# Reading a Nanobody Interface Around a Strand Tryptophan

A tryptophan, the largest and one of the most distinctive of the natural side chains, sits on a strand at the centre of this lesson. It belongs to a DUF2218 domain-containing protein from Roseicella, the target, and the binder is a nanobody. All structures and binding effects described here were predicted by computation; none was measured.

Target sequence: MPAPQSQGAQDQGAPNQEASAEARVPTAMAGRYLTQLCKHFGHRVPTGIEDGRGWIAFQGGGCTLETDGDSLVMRIAAEDAASLARLEEVAASHLQRFAFRETLQIAWQPVG

Starting nanobody: QVQLVESGGGSAQPGGSLRLSCAVSGSSLLILRAGWFRQAPGKQRELVARISSDDGDKNYADSVKGRFTISRDNGWNTVYLQSNSLKPEDSAVYYCNVLGLDRSEFRIEKYWGQGTQVTVSS

Predicted structure:
Amino acid sequence: MPAPQSQGAQDQGAPNQEASAEARVPTAMAGRYLTQLCKHFGHRVPTGIEDGRGWIAFQGGGCTLETDGDSLVMRIAAEDAASLARLEEVAASHLQRFAFRETLQIAWQPVG
Amino acid sequence: QVQLVESGGGSAQPGGSLRLSCAVSGSSLLILRAGWFRQAPGKQRELVARISSDDGDKNYADSVKGRFTISRDNGWNTVYLQSNSLKPEDSAVYYCNVLGLDRSEFRIEKYWGQGTQVTVSS
Repeated sequence: MPAPQSQGAQDQGAPNQEASAEARVPTAMAGRYLTQLCKHFGHRVPTGIEDGRGWIAFQGGGCTLETDGDSLVMRIAAEDAASLARLEEVAASHLQRFAFRETLQIAWQPVG
Repeated sequence: QVQLVESGGGSAQPGGSLRLSCAVSGSSLLILRAGWFRQAPGKQRELVARISSDDGDKNYADSVKGRFTISRDNGWNTVYLQSNSLKPEDSAVYYCNVLGLDRSEFRIEKYWGQGTQVTVSS
């Protein structure tokens, strides 16, 4: 099996398409949910919010959160496909719980 | 540009120790987590140890608990793996991994080093 580390080292922030995904969630409450997610997970893992943009450093990967007009954009970069799937579920399920007054459409797309 | 360079690998006797280092350069990156992984011939790459940015929380694979210690310096310039009580089954190429936020593009990125060989005689 070829050894990907010889020339496969990632630089310049190029995405790992095998283990990255994005969900663009329409909601007028995008900023509120961004803050709630970062504060909630900040009790367990490192998080931060800068200039209205958030990040969460999950075990096995990380998530950024941004607002784009009337949408919350969540992007996950994970160590492998299994971690990606788990983190997608963790992020989506928590977002759904915070959004108790509306029904959100959360669909993950591979980043590429 | 971010680069990770591992060092400190080599040969050891059973029961011996090696201290692996991962030099992290390209300081535009906010490091969120670092880890060490290893891969022996014919096996899948496996997690060895992970350290997160807050308070130095650390996680270890069961196979190395009590023998290996992950650490880092205050500026995240170097991430270490102190590998004690080495066994032949610890023989592998060890890779440093960093999860960081690139603030200029606001993206979380993963970076890997090229690896350092650890060989423990049988």

Residues are numbered sequentially along each chain shown, not by an antibody scheme. The tryptophan is the target's W55. In the starting model, three binder leucines packed against it: L30 and L32 from CDR1 and L101 from CDR3. Charged target residues lay nearby. E79 paired with the binder's R33 and R50, and E50 paired with R103. Further along CDR3, F106 and I108 covered strand residues including T64, while the K110 side chain hydrogen-bonded to the target backbone at A78 and E79.

Each step below tests one or more edits on the template, the best design so far. Edits are carried forward only when the result is superior by the score.

## Step 1: R50->S, S53->T, N59->G

With R50->S, S53->T and N59->G made together in CDR2, the design was level with the template by the score, so the template stayed as it was. R50 had formed a salt bridge with the target's E79, and N59 a hydrogen bond with the target's Q59; S50 and G59 kept neither. T53 packed on P46, where S53 had made only slight contact. That small nonpolar gain may have offset the lost polar contacts, though the three edits cannot be separated.

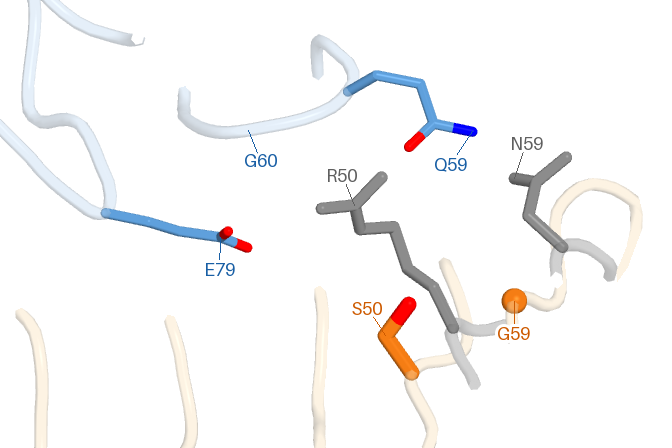
Close-up of R50->S and N59->G, with the old side chains gray, the new ones orange and target residues Q59, G60 and E79 blue. Throughout, dashed lines are the polar contacts of just the one model drawn; some don't hold up in repeat predictions, and the text doesn't count them.

## Step 2: R50->F

R50->F, a single edit in CDR2, was inferior by the score, and the template was kept. The salt bridge to E79 disappeared and F50 found no steady partner on the target, although R33 gained a side-chain hydrogen bond to the backbone of F58. Losing the charge pair cannot be the whole explanation, because step 1 lost it too without a drop. A bulky aromatic ring with nothing to pack against is a plausible added cost.

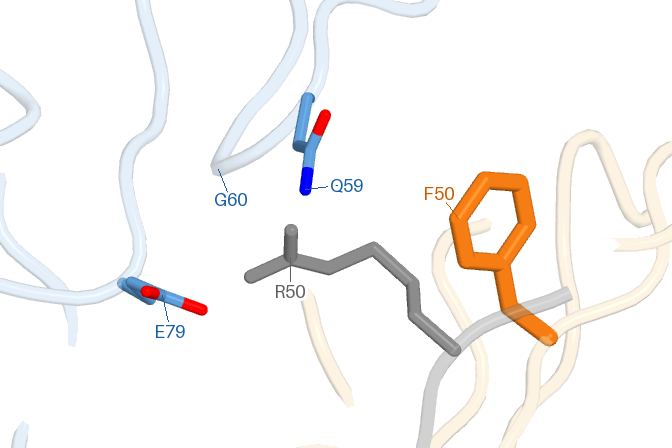
Close-up of R50->F beside target residues Q59, G60 and E79.

## Step 3: S52->Y, R103->L, K110->N

The combination of S52->Y in CDR2 with R103->L and K110->N in CDR3 scored as inferior, leaving the template unchanged. Y52 gained packing on P46, but L103 gave up the salt bridge with E50. N110 hydrogen-bonded to the backbone of A77 in place of the lysine's contacts with A78 and E79. Elsewhere, L30 came off W55, while R33, R45 and L99 picked up new contacts. An uncharged leucine cannot pair with E50, which may have contributed, but no single edit can be blamed.

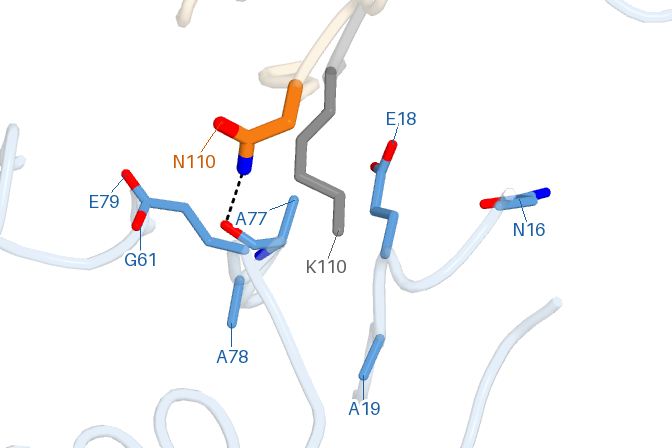
Close-up of K110->N among target residues including E18, A77, A78 and E79.

## Step 4: S53->T, R103->G, F106->Y

S53->T in CDR2, joined by R103->G and F106->Y in CDR3, gave an inferior design by the score; none of the three was kept. G103 had no side chain with which to hold E50. Y106 still packed on R53 and G54 and added E50 and W55, but it left T64 and E66. T53 made no steady contact. The whole nanobody was also placed differently, so a residue-by-residue comparison is loose. Loss of the charge pair is one possible factor.

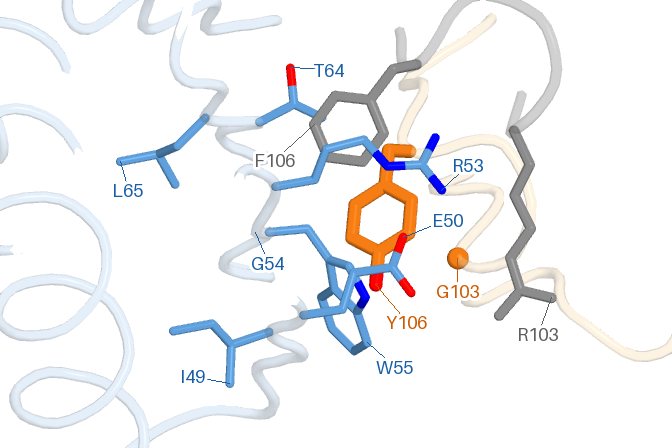
Close-up of R103->G and F106->Y near target residues E50, R53, G54, W55 and T64.

## Step 5: R107->P

R107->P, alone in CDR3, was far inferior by the score, and the template stood. R107 had made no steady contact with the target, so no lost partner accounts for the fall. The model did not settle on a trustworthy placement of the variant, and its contacts cannot be read. Proline restricts the backbone, so the edit may have disturbed the shape of the loop that carries F106 and I108.

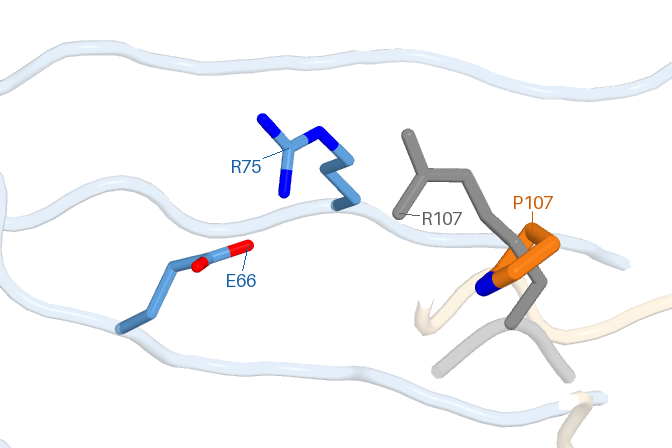
Close-up of R107->P with target residues E66 and R75.

## Step 6: L32->Y, F106->Y

Changing L32->Y in CDR1 and F106->Y in CDR3 together produced a far inferior score, and the template was retained. In the template, L32 packed on W55 and A57, while F106 covered R53, G54, T64 and E66. The variant had no reliable predicted placement to compare with these. Both edits add a polar hydroxyl to a side chain that had been wholly nonpolar, which may have suited these packed positions poorly. Their shares remain unknown.

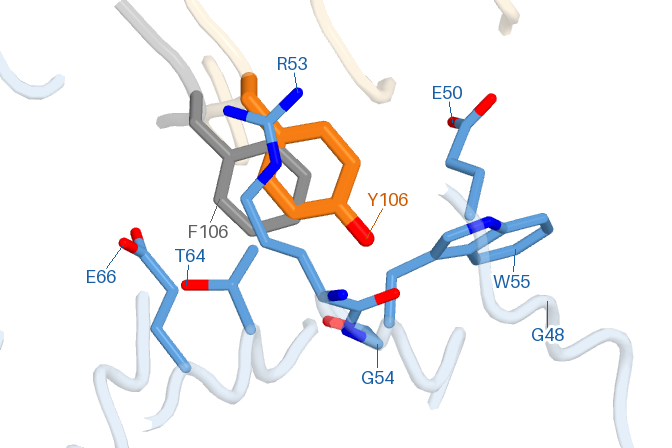
Close-up of F106->Y with target residues including R53, G54, W55, T64 and E66.

## Step 7: E109->T

E109->T, in CDR3, came out level with the template by the score and was not carried forward. Neither the glutamate nor the threonine had a steady contact with the target. The nanobody shifted a little, and D57 gained a hydrogen bond to the target's Q59. A side chain without a partner can often be exchanged at little cost, which fits this result.

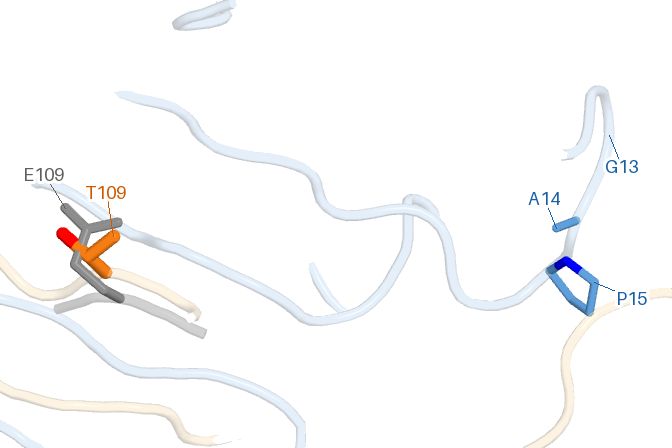
Close-up of E109->T near target residues G13, A14 and P15.

## Step 8: R50->I, D54->S

R50->I and D54->S, both in CDR2, left the score about level, so the template remained. I50 lost the salt bridge with E79 and gained no steady contact, whereas S54 went on packing against P46 as D54 had. The predicted interface seemed able to tolerate the loss of the R50 pair here, perhaps because R33 offered E79 another positive charge.

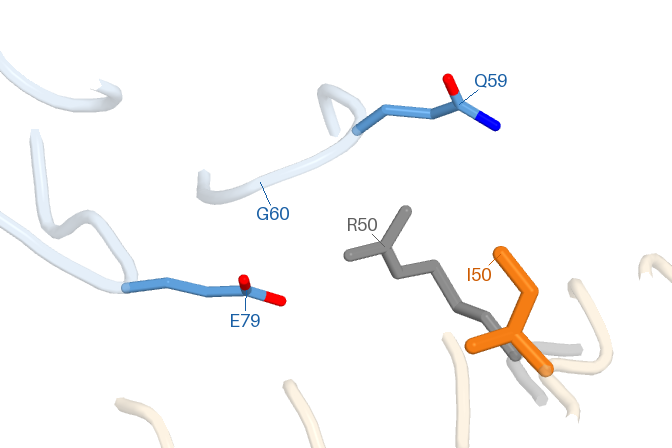
Close-up of R50->I beside target residues Q59, G60 and E79.

## Step 9: L32->E, R107->G

With L32->E in CDR1 and R107->G in CDR3, the design was far inferior by the score; the template did not change. L32 had packed on W55 and A57, and R107 had touched nothing steadily. No dependable placement emerged for the variant. A charged glutamate is a poor replacement for leucine against nonpolar surface, a likely part of the problem, though glycine could also have loosened the CDR3 loop.

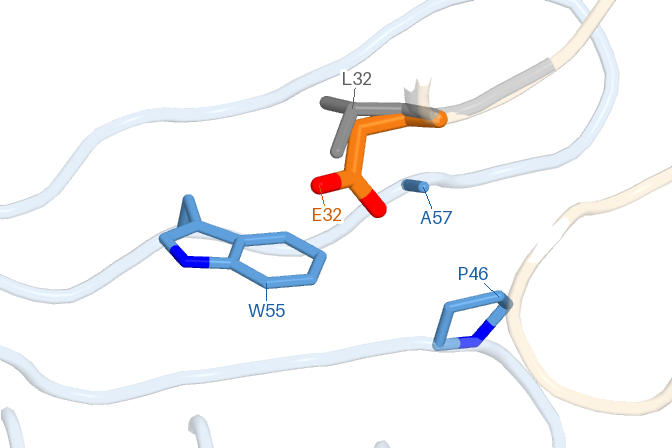
Close-up of L32->E, laid onto the earlier design's pose, with target residues P46, W55 and A57.

## Step 10: N59->M

N59->M, a lone edit in CDR2, scored level with the template and was left out. The hydrogen bond to the target's Q59 gave way to a slight contact from M59. As the pose shifted, R33 packed on Q59 and hydrogen-bonded to the backbone of F58, and R45 formed a salt bridge with D11. These new polar contacts may have made up for the lost one.

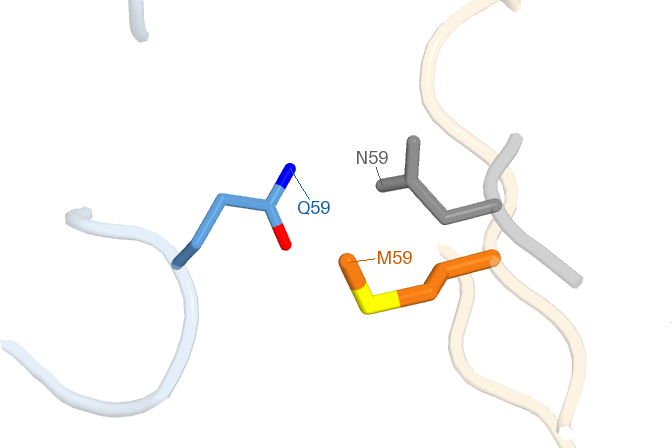
Close-up of N59->M beside the target's Q59.

## Step 11: I108->V

I108->V, in the middle of CDR3, was inferior by the score, and the isoleucine was kept. I108 had packed on G62, C63, T64 and A77; V108 held only G62 and A77. R33 gained packing on Q59, evidently without making up the difference. Valine is smaller than isoleucine by one carbon, and the lost nonpolar contact offers a simple explanation.

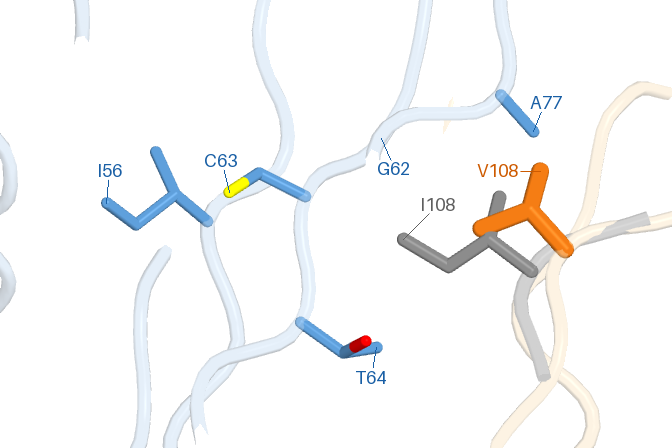
Close-up of I108->V with target residues I56, G62, C63, T64 and A77.

## Step 12: L99->F, K110->F

L99->F and K110->F, both in CDR3, made a design superior to the template by the score, and both were carried forward. F99 extended the packing of L99 from G61 to G62. F110 gave up the lysine's hydrogen bonds but packed on E18, A77, A78 and E79, and W112 gained a hydrogen bond to E18. Larger nonpolar side chains probably suited this glycine- and alanine-rich surface, though the pair does not show which edit mattered more.

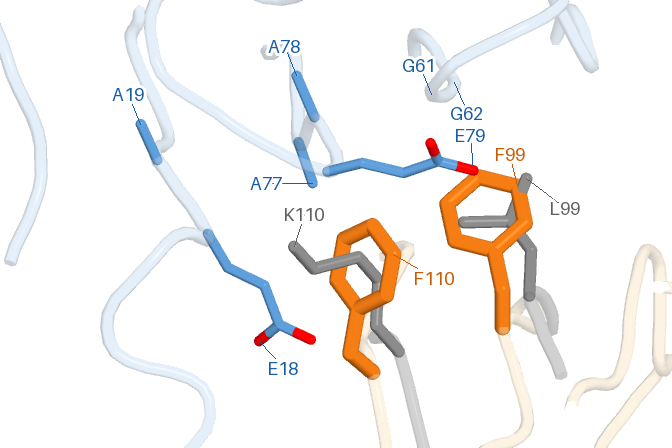
Close-up of L99->F and K110->F with target residues including E18, G61, G62, A77, A78 and E79.

## Step 13: R50->H, D57->N, F106->E

On the new template, R50->H and D57->N in CDR2 plus F106->E in CDR3 were together far inferior by the score, and all three were dropped. R50 had paired with E79, D57 had made slight contact with Q59, and F106 had packed on R53, G54, T64 and E66. The variant's placement was too uncertain to read. E106 would bring negative charge to a position that had neighboured E66, a plausible source of repulsion, but the edits were not separated.

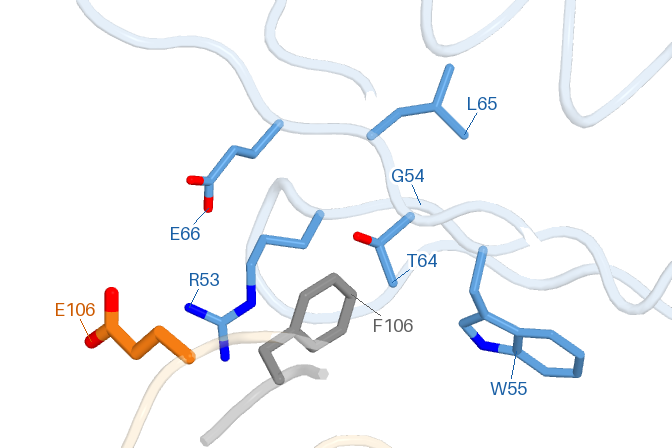
Close-up of F106->E near target residues R53, G54, W55, T64 and E66.

## Step 14: F110->L

F110->L, at the recently changed CDR3 position, was level with the template by the score, so F110 stayed. L110 packed only on E18, without the phenylalanine's reach to A77, A78 and E79. Elsewhere, F37 packed on E79, R33 packed on Q59, and F99 exchanged G62 for G60. Leucine is still nonpolar, and these neighbouring contacts may have covered for its smaller reach.

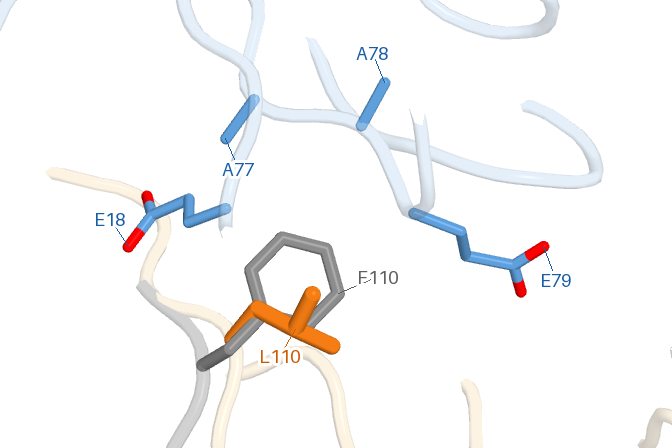
Close-up of F110->L with target residues E18, A77, A78 and E79.

## Step 15: L101->R, F110->E

L101->R and F110->E, both in CDR3, yielded a far inferior score, and the template was unchanged. L101 had packed on W55, and F110 on E18, A77, A78 and E79. No trustworthy placement was found for the variant. Both edits put charge where nonpolar side chains had packed, and E110 would also approach the acidic E18 and E79. Either could have done the harm.

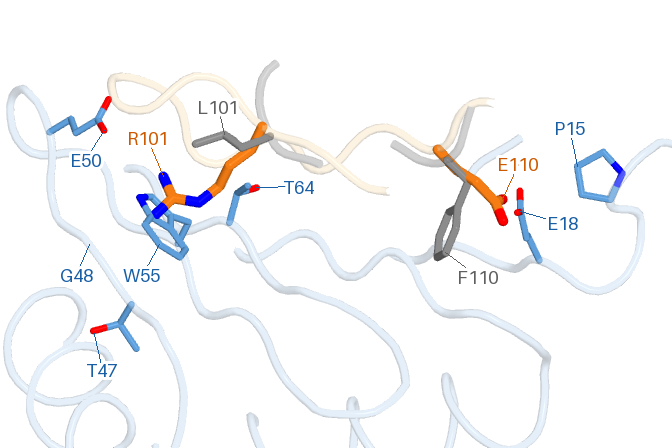
Close-up of L101->R and F110->E, laid onto the earlier design's pose, with target residues including E18, E50, W55 and T64.

## Step 16: L32->T, F106->N

The pair L32->T in CDR1 and F106->N in CDR3 was far inferior by the score and went no further. This time the contacts could be read. T32 kept W55 but lost A57, and N106 kept R53 and T64 but lost G54 and E66. Both replacements are smaller and more polar, which probably weakened the predicted packing. How much each contributed is unresolved.

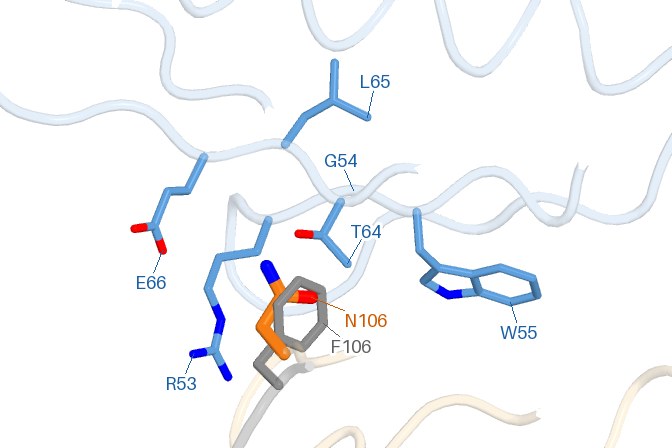
Close-up of F106->N with target residues R53, G54, W55, T64 and E66.

## Step 17: F106->M

F106->M, tested alone in CDR3, was far inferior by the score, so the phenylalanine remained. M106 packed on R53 and G54 and gained W55, but lost T64 and E66; F99 also came away from G62. Methionine is nonpolar and fairly large, so greasiness alone was evidently not enough. The flat aromatic ring itself may matter here, although the contacts only partly explain so large a fall.

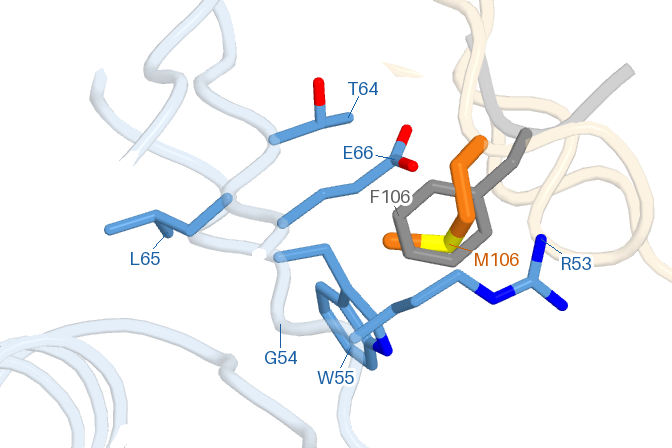
Close-up of F106->M with target residues R53, G54, W55, T64 and E66.

## Step 18: I108->F

I108->F, in CDR3, was far superior by the score and joined the template. F108 kept G62, C63 and T64, let go of A77, and added W55, I56 and A57. L32 also gained P46 and F106 gained W55, while F99 lost G62. The larger aromatic side chain probably buried more nonpolar surface, in keeping with the loss seen when this position was shortened to valine.

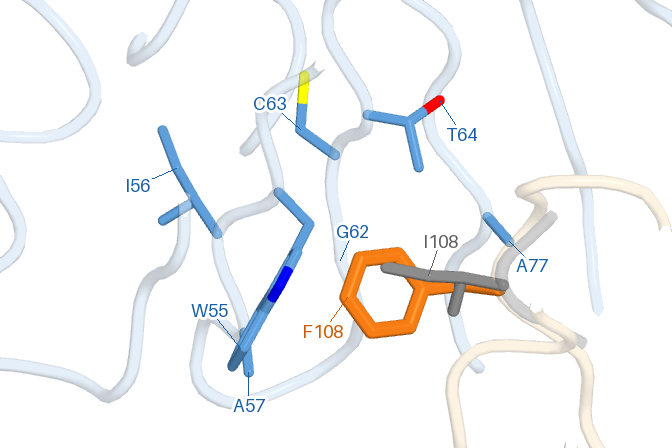
Close-up of I108->F with target residues including W55, I56, A57, G62, C63 and T64.

## Step 19: L30->K, L32->I, G100->A

L30->K and L32->I in CDR1, with G100->A in CDR3, were superior to the template by the score, and all three were carried forward. K30 still packed on W55. I32 kept A57 but lost P46 and W55, and neither G100 nor A100 had a steady contact. F99 regained G62. These modest changes do not clearly explain the improvement, nor do they show which edit produced it.

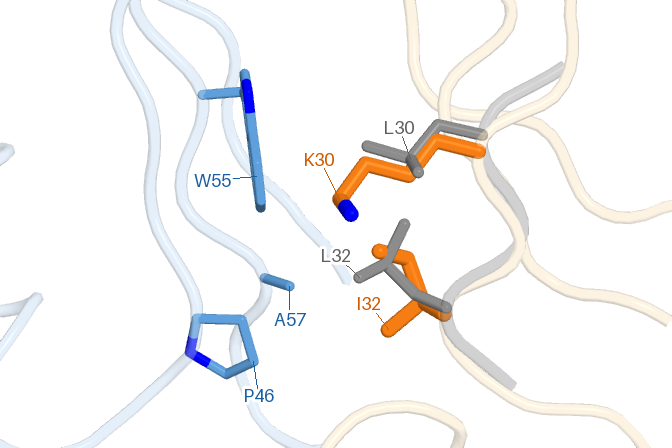
Close-up of L30->K and L32->I with target residues P46, W55 and A57.

## The resulting design

The step 19 design was the best overall, and far superior to the starting nanobody by the score. It carried L30->K, L32->I, L99->F, G100->A, I108->F and K110->F.

Best nanobody: QVQLVESGGGSAQPGGSLRLSCAVSGSSLKIIRAGWFRQAPGKQRELVARISSDDGDKNYADSVKGRFTISRDNGWNTVYLQSNSLKPEDSAVYYCNVFALDRSEFRFEFYWGQGTQVTVSS

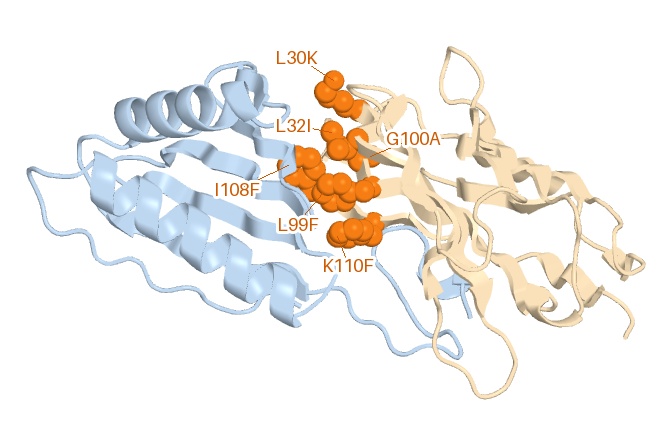
The whole final complex, with the target pale blue, the binder pale orange and the side chains that differ from the start shown as orange spheres.

## What this target wants from a binder

The predictions favor a nonpolar, largely aromatic CDR3 laid over the strands around W55. Position 108 gave the clearest lesson: valine was inferior to isoleucine, and phenylalanine far superior. Position 106 called for phenylalanine. Methionine alone was far inferior, and tyrosine, glutamate and asparagine appeared only in designs that lost ground, always beside other edits.

At position 110, phenylalanine and leucine were level, so a nonpolar side chain seems to be what counts near E18, A77 and A78; glutamate there belonged to a far inferior pair. Phenylalanine at 99 arrived in a successful pair, so its own share is unknown. Leucine at 101 packed on W55, and its one replacement, arginine, was tested only in a failing pair.

In CDR1, position 32 is best kept nonpolar. Isoleucine was part of a superior set, whereas tyrosine, glutamate and threonine each appeared in far inferior pairs. Lysine at 30 was compatible with packing on W55.

Among the charges, R103 opposite E50 is worth keeping, since both sets that removed it were inferior, though neither isolated it. R50 opposite E79 looks more dispensable: serine and isoleucine were tolerated alongside other edits, but phenylalanine alone was inferior. Position 59 tolerated methionine, and position 109 threonine.

The predictions advise against proline at 107, even though that residue touches nothing, and against placing acidic or small polar side chains where the nonpolar ones pack.